# Changing an antibody against a bacterial 4-fold beta flower protein

Target, a bacterial 4-fold beta flower domain-containing protein (possibly one domain of it): MVKIDGNNVYRGAEKIGFISGNYIYDQDGDKAGYFEDNYIYDREGNRQAYIQEDYLESYSGSSSKVSLDKINESVEGGVLSEIGRCAVYLLLGD

Starting antibody Fv, heavy and light variable domains: VH: EVQLVESGGGLVQPGGSLRLSCAASGFTIIDYDMHWVRQSPGKGLEWVARIRPFDGQTRYADSVKGRFTISADTSKNTAYLQMNSLRAEDTAIYYCSRANPNSPYNLPYWGQGTLVTVSS VL: DIQMTQSPILLSASVGDRVTITCRASQDVMSVLAWYQQRTNGSPRLLIYSANKLASGVPSRFSGSRSGTDFTLTISSLQPEDEADYYCQQGVSTPATFGAGTKVEIK

A model of the two together, with the target as the first chain:
Amino acid sequence: MVKIDGNNVYRGAEKIGFISGNYIYDQDGDKAGYFEDNYIYDREGNRQAYIQEDYLESYSGSSSKVSLDKINESVEGGVLSEIGRCAVYLLLGD
Amino acid sequence: EVQLVESGGGLVQPGGSLRLSCAASGFTIIDYDMHWVRQSPGKGLEWVARIRPFDGQTRYADSVKGRFTISADTSKNTAYLQMNSLRAEDTAIYYCSRANPNSPYNLPYWGQGTLVTVSS
Amino acid sequence: DIQMTQSPILLSASVGDRVTITCRASQDVMSVLAWYQQRTNGSPRLLIYSANKLASGVPSRFSGSRSGTDFTLTISSLQPEDEADYYCQQGVSTPATFGAGTKVEIK
């Protein structure tokens, strides 16, 4: 469970990162990745995942997918687009 | 072998229209982002448009929005650029390019280019 | 839009020289930076992607590096076939943008 409060992302009391525009930052203030359209990218510009219908689908060789309902249960709060919530889940939430 | 062949360039008057084609071989375009990039002496290399044939999403440079339309016909393995309301500043060599599968703006494959001249 | 500033605009060097071309991004583009070569009458050819990774079929004399928003393309020993224009390109945000180019001439 991660919680978004303003632009900050928490796990419990620990700030684990933040969002600025379409960029996701880690707790060290470094960009962890970004989103554009329905895709999420790492810091090298490689696609990590995308939204199709009701799922976030992995671009990795594992070909896994996660329902948007499960992501919405795992990411609480904040005013963020659907792709932005998925990006927080993928890039910060483990 | 990956190949991209542009065609459809030529001389056109301002306000005219032209359709460029990019015939692809050695890969299936549905799996890749396809791009048009133009080059002119005044502006150098300028990204123009992108299509993701998998889901049909398109993006355009502000300088061409509303005038140009990128499209793909997966049955012909061909991408297109419909150019309307052409202006002198659209004069350029137009390249078709295919992105890396993982990165939409990493462009390892380019065609030979087709010249578009917009002149009275 | 992200501006890419290349220098020098023109570089004249001898075969065997070490050549360095610099590209500065107007904002942080992470490692989403590519280098292209374009020979006279040719199409752009990808040399480097992800700032420092060599594209397939590109000779090992080419290399790329990053320091913050400053990126460098290096040719360790210039060859006659390296006479060309070189462009950097960021791909982190739409529109993707290119540097103005560096012309490398053989003396």
């Amino acid at each position: 469970m991660v919680k978004i409060d303003g632009n900050n992302v928490y796990r419990g009391a620990e700030k684990i990162g933040f969002i600025s525009g379409n960029y996701i930052y880690d707790q060290d203030g470094d960009k962890a990745g970004y989103f554009e359209d329905n895709y999420i990218y790492d810091r090298e510009g490689n696609r990590q995942a995308y939204i199709q219908e009701d799922y976030l689908e992995s671009y990795s060789g594992s070909s896994s997918k996660v329902s948007l309902d499960k992501i919405n249960e795992s990411v609480e709060g904040g005013v963020l687009s659907e792709i932005g919530r998925c990006a927080v889940y993928l890039l910060l939430g483990d | 072998e990956v190949q991209l062949v542009e065609s459809g360039g030529g001389l056109v008057q301002p306000g005219g229209s032209l359709r460029l084609s990019c015939a692809a071989s050695g890969f299936t375009i549905i799996d890749y982002d396809m791009h048009w990039v133009r080059q002119s002496p005044g502006k150098g290399l300028e990204w123009v448009a992108r299509i993701r044939p998998f889901d049909g999403q398109t993006r355009y440079a502000d300088s061409v929005k509303g005038r140009f339309t990128i499209s793909a016909d997966t049955s012909k393995n061909t991408a297109y650029l419909q150019m309307n309301s052409l202006r002198a500043e659209d004069t350029a060599i137009y390249y078709c390019s295919r992105a890396n599968p993982n990165s939409p703006y990493n462009l390892p494959y380019w065609g030979q280019g087709t010249l578009v001249t917009v002149s009275s | 839009d992200i501006q890419m500033t290349q220098s020098p605009i023109l570089l004249s060097a001898s075969v065997g020289d070490r050549v360095t071309i610099t590209c500065r991004a107007s904002q942080d583009v992470m490692s989403v930076l590519a280098w292209y070569q374009q020979r006279t009458n040719g199409s752009p050819r990808l040399l480097i992607y992800s700032a420092n990774k060599l594209a397939s079929g590109v000779p090992s004399r080419f290399s790329g590096s990053r320091s913050g928003t400053d990126f460098t393309l290096t040719i360790s020993s210039l060859q006659p076939e390296d006479e060309a224009d070189y462009y950097c390109q960021q791909g982190v945000s739409t529109p993707a943008t290119f540097g103005a180019g560096t012309k490398v001439e053989i003396k």

The site combines tyrosine-rich strands, including target Y23, Y34, Y39 and Y41, with loops carrying target K31, D37, R43, E44 and R47. Numbering runs sequentially along each chain and follows no antibody scheme. All structures and binding effects here come from computation, not experiment. Each round modifies the incumbent, the best design so far, and is compared with it.

## Round 1: light S31D

Q: Light S31, in CDR-L1, shares a backbone hydrogen bond with target R43 and rests against target E44. What does an aspartate do beside these opposite charges?

A: Predicted binding is stronger, and the change is kept. Light D31 retains those contacts and adds a salt bridge to target R43, the likely source of the gain. Nearby, light D28 shifts from target K31 toward Y23 and Y25.

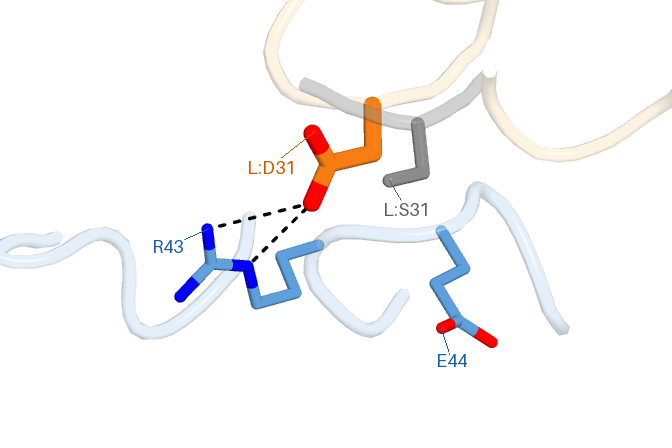
Light S31D beside target R43 and E44, with the old side chain gray, the new one orange and target residues blue. Here and below, any dashes link polar atoms that lie close in one sampled model; some don't hold up in repeat predictions, and the text doesn't count them.

## Round 2: heavy D33T + heavy N102T + light S93I

Q: Heavy D33 in CDR-H1 forms a salt bridge with target R47. Heavy N102 in CDR-H3 lies against target N46 and bonds backbone to backbone with target R47, while light S93 in CDR-L3 grazes target E36. What happens when all three change?

A: The variant ranks far worse and is dropped. It cannot be placed reliably on the target, so its contacts are unknown. Losing the salt bridge is a plausible cause, but these changes cannot be separated here.

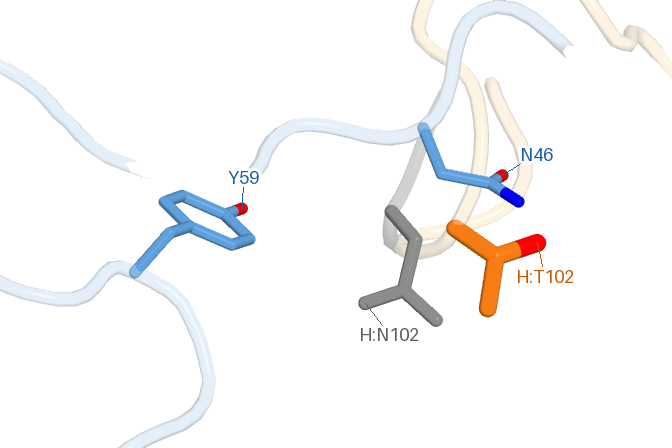
Heavy N102T, laid onto the earlier design's pose, with target N46 and Y59.

## Round 3: heavy F54Q

Q: Heavy F54, in CDR-H2, only brushes target Y50 and Q52. How does a polar glutamine compare?

A: Predicted affinity rises, making this the incumbent. Heavy Q54 has no lasting target contact, while heavy R52 moves its hydrogen bond from target N38 to Y39. The phenyl ring apparently contributed little, though the contacts do not clearly explain the gain.

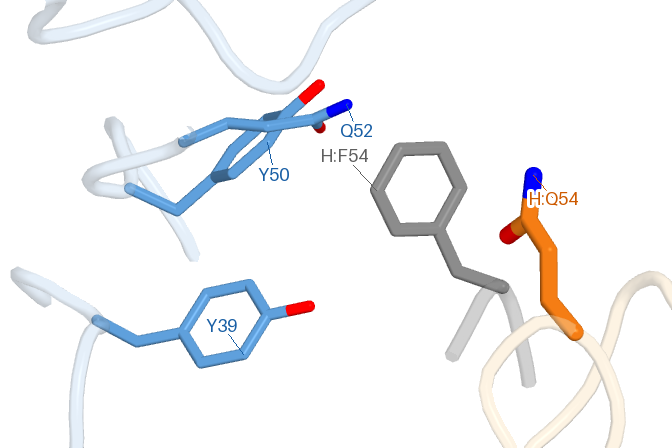
Heavy F54Q with target Y39, Y50 and Q52.

## Round 4: heavy R59K

Q: Heavy R59, in CDR-H2, makes a salt bridge with target D37. Does it matter which basic residue sits here?

A: Predicted binding is about the same, and the incumbent stays. Lysine forms the same bridge, suggesting that either positive side chain serves.

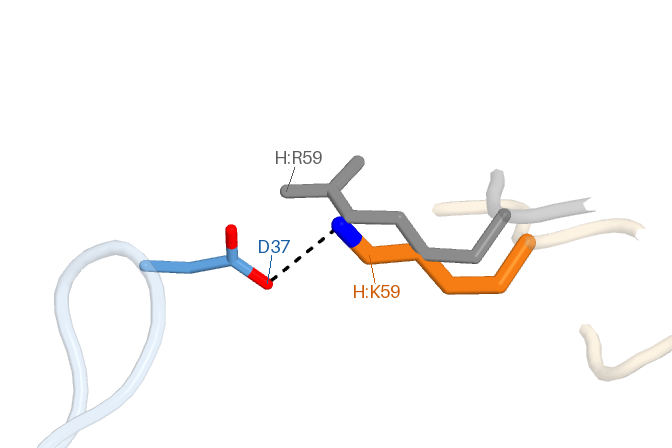
Heavy R59K with target D37.

## Round 5: light S93I

Q: Light S93 has only a glancing contact with target E36. What does isoleucine do on its own?

A: The change is computed to be unfavorable and is set aside. Light I93 merely skims target Y23 and E36, so it probably adds greasy bulk near an acid without useful burial. This setback is smaller than round 2's, hinting that the heavy changes also cost something there.

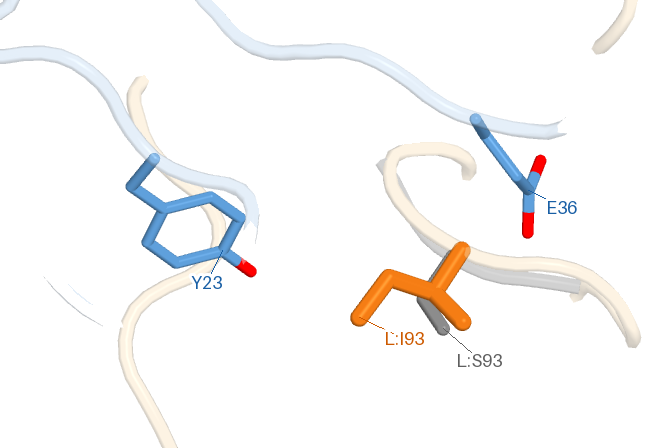
Light S93I with target Y23 and E36.

## Round 6: heavy R52L + Q54W + D55M

Q: In CDR-H2, heavy R52 lies against target Y39 and hydrogen-bonds to it, but sits near the like charge of target R47. Heavy Q54 and D55 make no consistent contact. What follows if all three become hydrophobic?

A: This design is expected to be a stronger binder and takes over as incumbent. Heavy W54 settles against target Y50 and Y59, and heavy M55 against target Y39 and Y50, while heavy L52 makes only faint contacts. Heavy Q57 now hydrogen-bonds to target N38 and leans on target Y39, although heavy P101 loses its backbone bond to target Y59.

Covering tyrosines and removing a charge repulsion could both help, but no single change can claim the gain.

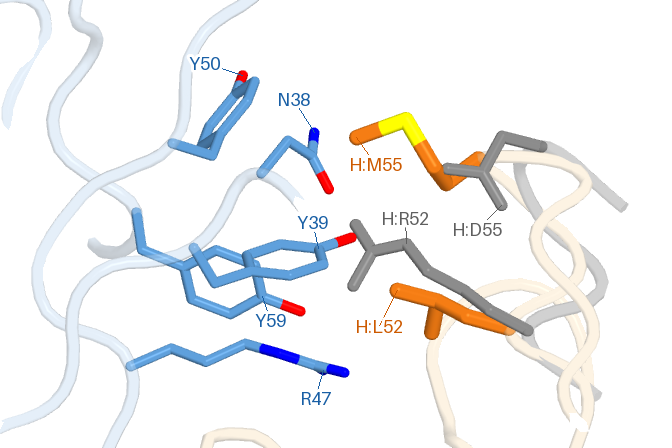
Heavy R52L and D55M with target N38, Y39, R47, Y50 and Y59.

## Round 7: heavy M55D

Q: Heavy M55 nestles against target Y39 and Y50. What if it returns to aspartate?

A: Predicted affinity is essentially unchanged, so methionine stays. Heavy D55 hydrogen-bonds to target Y39, perhaps offsetting the lost packing. Round 6's gain therefore seems to owe more to heavy position 52, 54 or both.

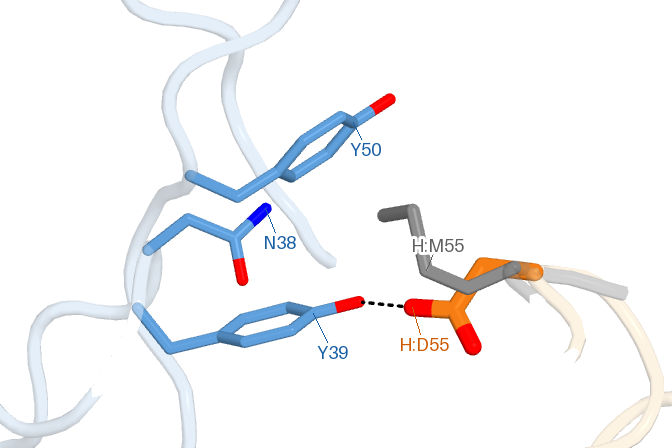
Heavy M55D with target N38, Y39 and Y50.

## Round 8: heavy Q57L + heavy P101S + light Q27Y

Q: Heavy Q57 in CDR-H2 bonds to target N38 and rests on target Y39. Heavy P101 in CDR-H3 grazes target Y59, and light Q27 in CDR-L1 grazes target Y23. How does this combination fare?

A: Predicted binding is much weaker, and none of it is kept. Light Y27 does lie against target Y23, but heavy L57 cannot make the hydrogen bond and heavy S101 hardly reaches the target. Heavy W54 and M55 also lose some tyrosine packing. Blame cannot be assigned from this round alone.

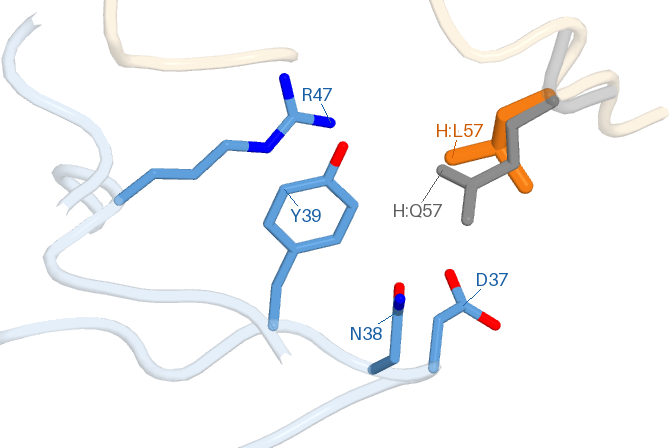
Heavy Q57L with target D37, N38, Y39 and R47.

## Round 9: heavy Q57L

Q: The amide of heavy Q57 serves target N38 and Y39. What is the effect of leucine alone?

A: Predicted affinity falls sharply, so glutamine remains. Heavy L57 sits against target D37 instead, and heavy W54 loses target Y59. Trading a hydrogen bond for hydrocarbon beside a carboxylate is probably a poor exchange.

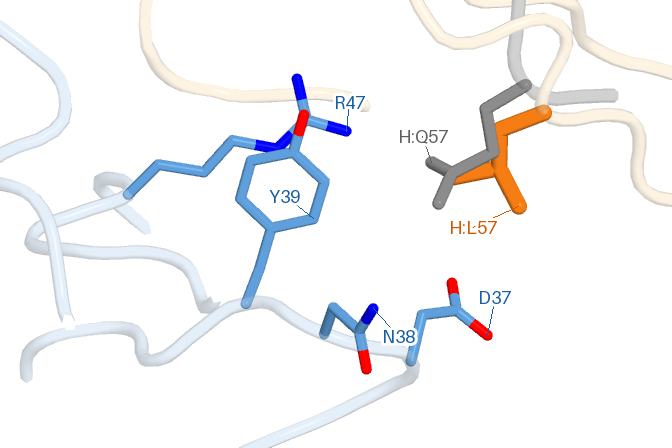
Heavy Q57L alone, with target D37, N38, Y39 and R47.

## Round 10: heavy P101S

Q: Heavy P101 scarcely meets target Y59. What does serine alone do here?

A: It ranks far worse and is discarded. Heavy S101 touches target Y59 just as lightly, so direct contacts explain little. Proline restricts the backbone and may hold CDR-H3 in a shape that suits the target.

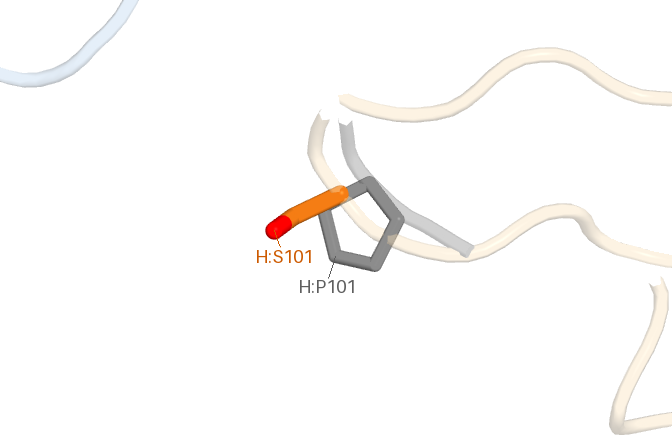
Heavy P101S, with no target residue close enough to be drawn.

## Round 11: heavy M55D + Q57L + P101S

Q: Heavy M55 contacts target Y39 and Y50, heavy Q57 target N38 and Y39, and heavy P101, faintly, target Y59. How do these familiar changes behave together?

A: The combination is expected to be a weaker binder, and the incumbent holds. Yet the loss is smaller than with heavy Q57L or P101S alone. Heavy L57 again meets target D37, but heavy D55 bonds to target Y39 and the backbone of heavy S101 to target Y59, which may partly compensate. The effects do not simply add.

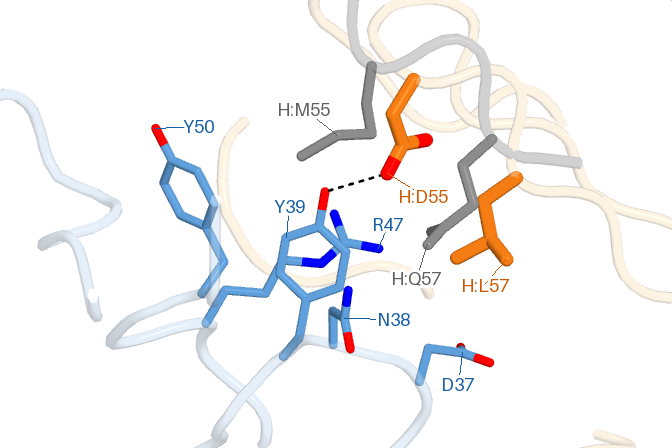
Heavy Q57L and M55D with target D37, N38, Y39, R47 and Y50.

## Round 12: heavy Q57I

Q: Heavy Q57 both bonds to target N38 and touches target Y39. How does a differently branched hydrophobe, isoleucine, compare?

A: This is computed to be strongly unfavorable and is not adopted. Heavy I57 contacts target D37 and Y39 but offers target N38 no bond. Since keeping the tyrosine contact is not enough, the polar amide is probably what counts.

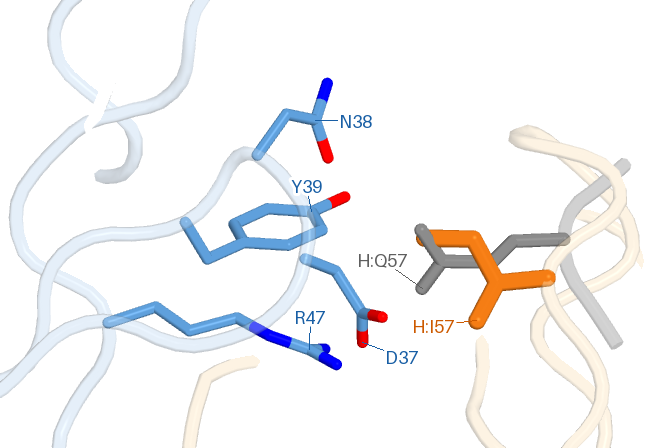
Heavy Q57I with target D37, N38, Y39 and R47.

## Round 13: light D31R

Q: Light D31 pairs with target R43 and also touches target E44. What if its charge is reversed?

A: Predicted affinity falls steeply, and aspartate stays. Light R31 keeps the backbone bond and lies against target E44, but forms no salt bridge with it. The bridge to target R43 is gone, and some heavy-chain contacts lapse too. This position seems to answer to the target's arginine more than its glutamate.

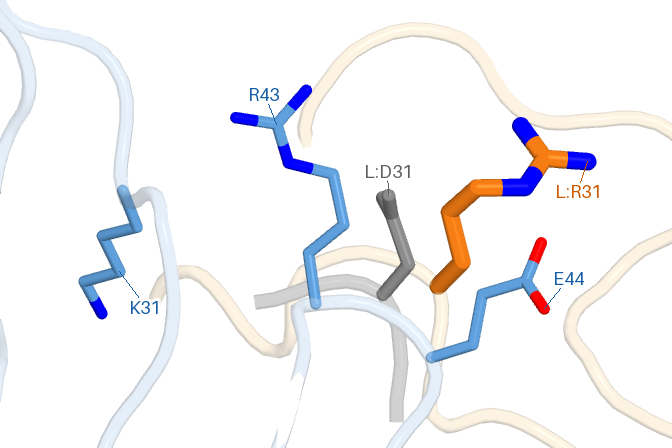
Light D31R with target K31, R43 and E44.

## Round 14: heavy S103T

Q: Heavy S103, in CDR-H3, hydrogen-bonds to the backbone of target G45. What does threonine's extra methyl group do?

A: Predicted binding is weaker, so serine is retained. Heavy T103 rests against target N46 and loses the bond. Branching probably keeps the hydroxyl from reaching its partner.

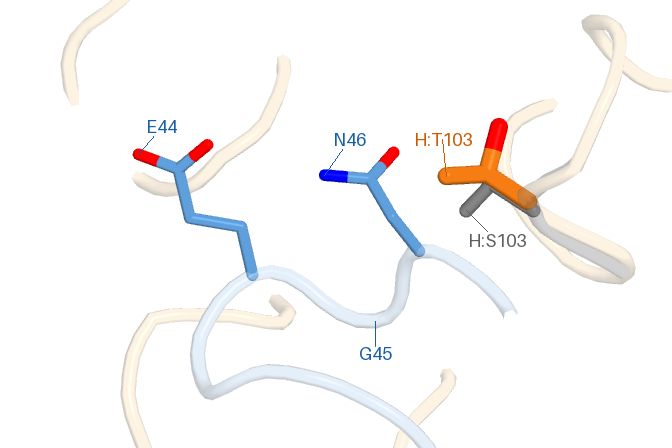
Heavy S103T with target E44, G45 and N46.

## Round 15: heavy L52Y

Q: Heavy L52 only skims target Y39, R47 and Y59. What happens with a larger, aromatic side chain?

A: The variant ranks worse and is left behind. Heavy Y52 presses against target Y39 and R47 and bonds to target Y59, but its neighbors pay: heavy R50 loses its salt bridge to target D37, heavy W54 its contact with target Y59, and heavy Q57 its bond to target N38. The ring likely crowds out more useful interactions than it adds.

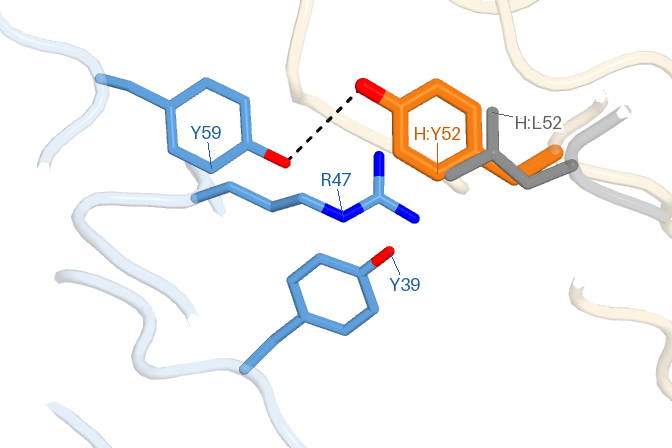
Heavy L52Y with target Y39, R47 and Y59.

## Round 16: light D31S

Q: Light D31 bridges to target R43 and contacts target E44. With CDR-H2 remodelled since round 1, how does the original serine perform?

A: Much weaker binding is predicted, and the incumbent stands. Light S31 keeps only the backbone bond to target R43, and heavy S103 and W54 lose contacts as well. Together with rounds 1 and 13, this supports the salt bridge as the reason aspartate is favored.

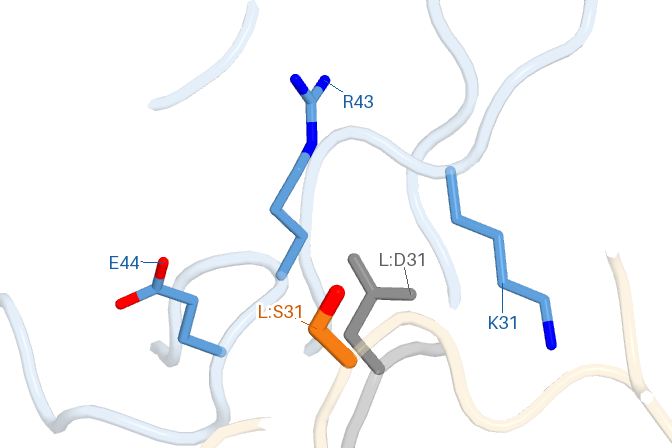
Light D31S with target K31, R43 and E44.

## Round 17: heavy S103D

Q: The hydroxyl of heavy S103 reaches the backbone of target G45. What does a carboxylate do in its place?

A: The change is computed to be highly unfavorable and is rejected. No dependable bound arrangement emerges, so the reason is conjecture: aspartate is larger, normally cannot donate a hydrogen bond, and would bring negative charge near target E44.

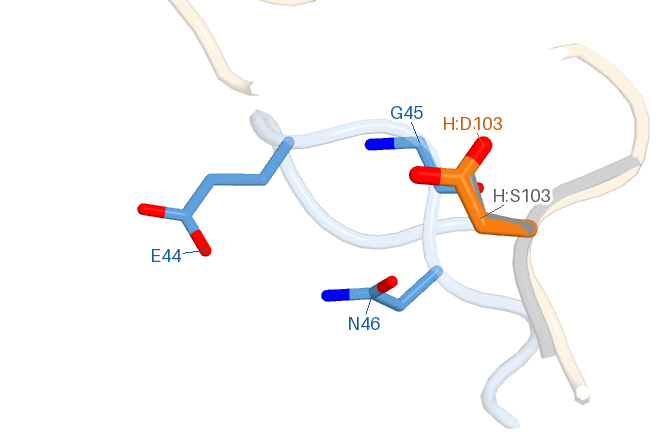
Heavy S103D, laid onto the earlier design's pose, with target E44, G45 and N46.

## The resulting design

The best design overall is the incumbent from round 6: VH: EVQLVESGGGLVQPGGSLRLSCAASGFTIIDYDMHWVRQSPGKGLEWVARILPWMGQTRYADSVKGRFTISADTSKNTAYLQMNSLRAEDTAIYYCSRANPNSPYNLPYWGQGTLVTVSS VL: DIQMTQSPILLSASVGDRVTITCRASQDVMDVLAWYQQRTNGSPRLLIYSANKLASGVPSRFSGSRSGTDFTLTISSLQPEDEADYYCQQGVSTPATFGAGTKVEIK

Relative to the start, it carries light S31D and heavy R52L + F54W + D55M. It ranks far better, though its modelled interface is only moderately certain and real binding is untested.

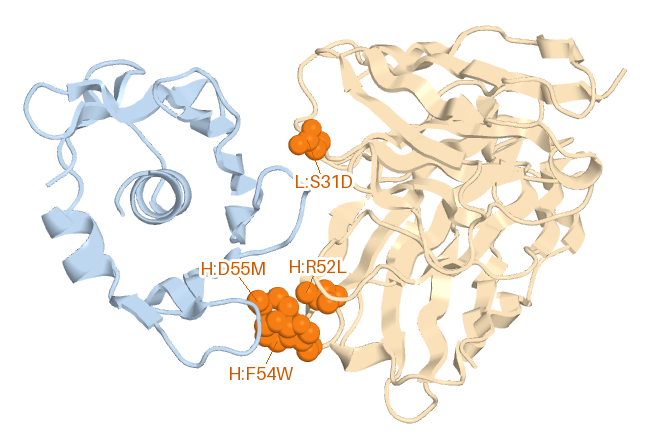
The whole final complex, with the target pale blue, the binder pale orange and side chains that differ from the start as orange spheres.

## What this target wants

The predictions favor matched charges at the target's loops: aspartate at light 31 for target R43, and arginine or lysine at heavy 59 for target D37. The model also pairs heavy D33 with target R47, heavy R50 with target D37 and light K53 with target E44, though none was changed alone.

They favor precise polar contacts, with glutamine at heavy 57 for target N38 and serine at heavy 103 for target G45, along with proline at heavy 101, probably for loop shape.

Over the tyrosines, the favored design places hydrophobic side chains: heavy W54 and P104, and light M30, V32 and V92, of which only the first position was varied. Heavy 52 does better with leucine than tyrosine, and heavy 55 accepts methionine or aspartate.

The predictions argue against aliphatic replacements at heavy 57, isoleucine at light 93, serine at heavy 101, branching or negative charge at heavy 103, loss or reversal of the charge at light 31, and bulk that gains contacts at its neighbors' expense.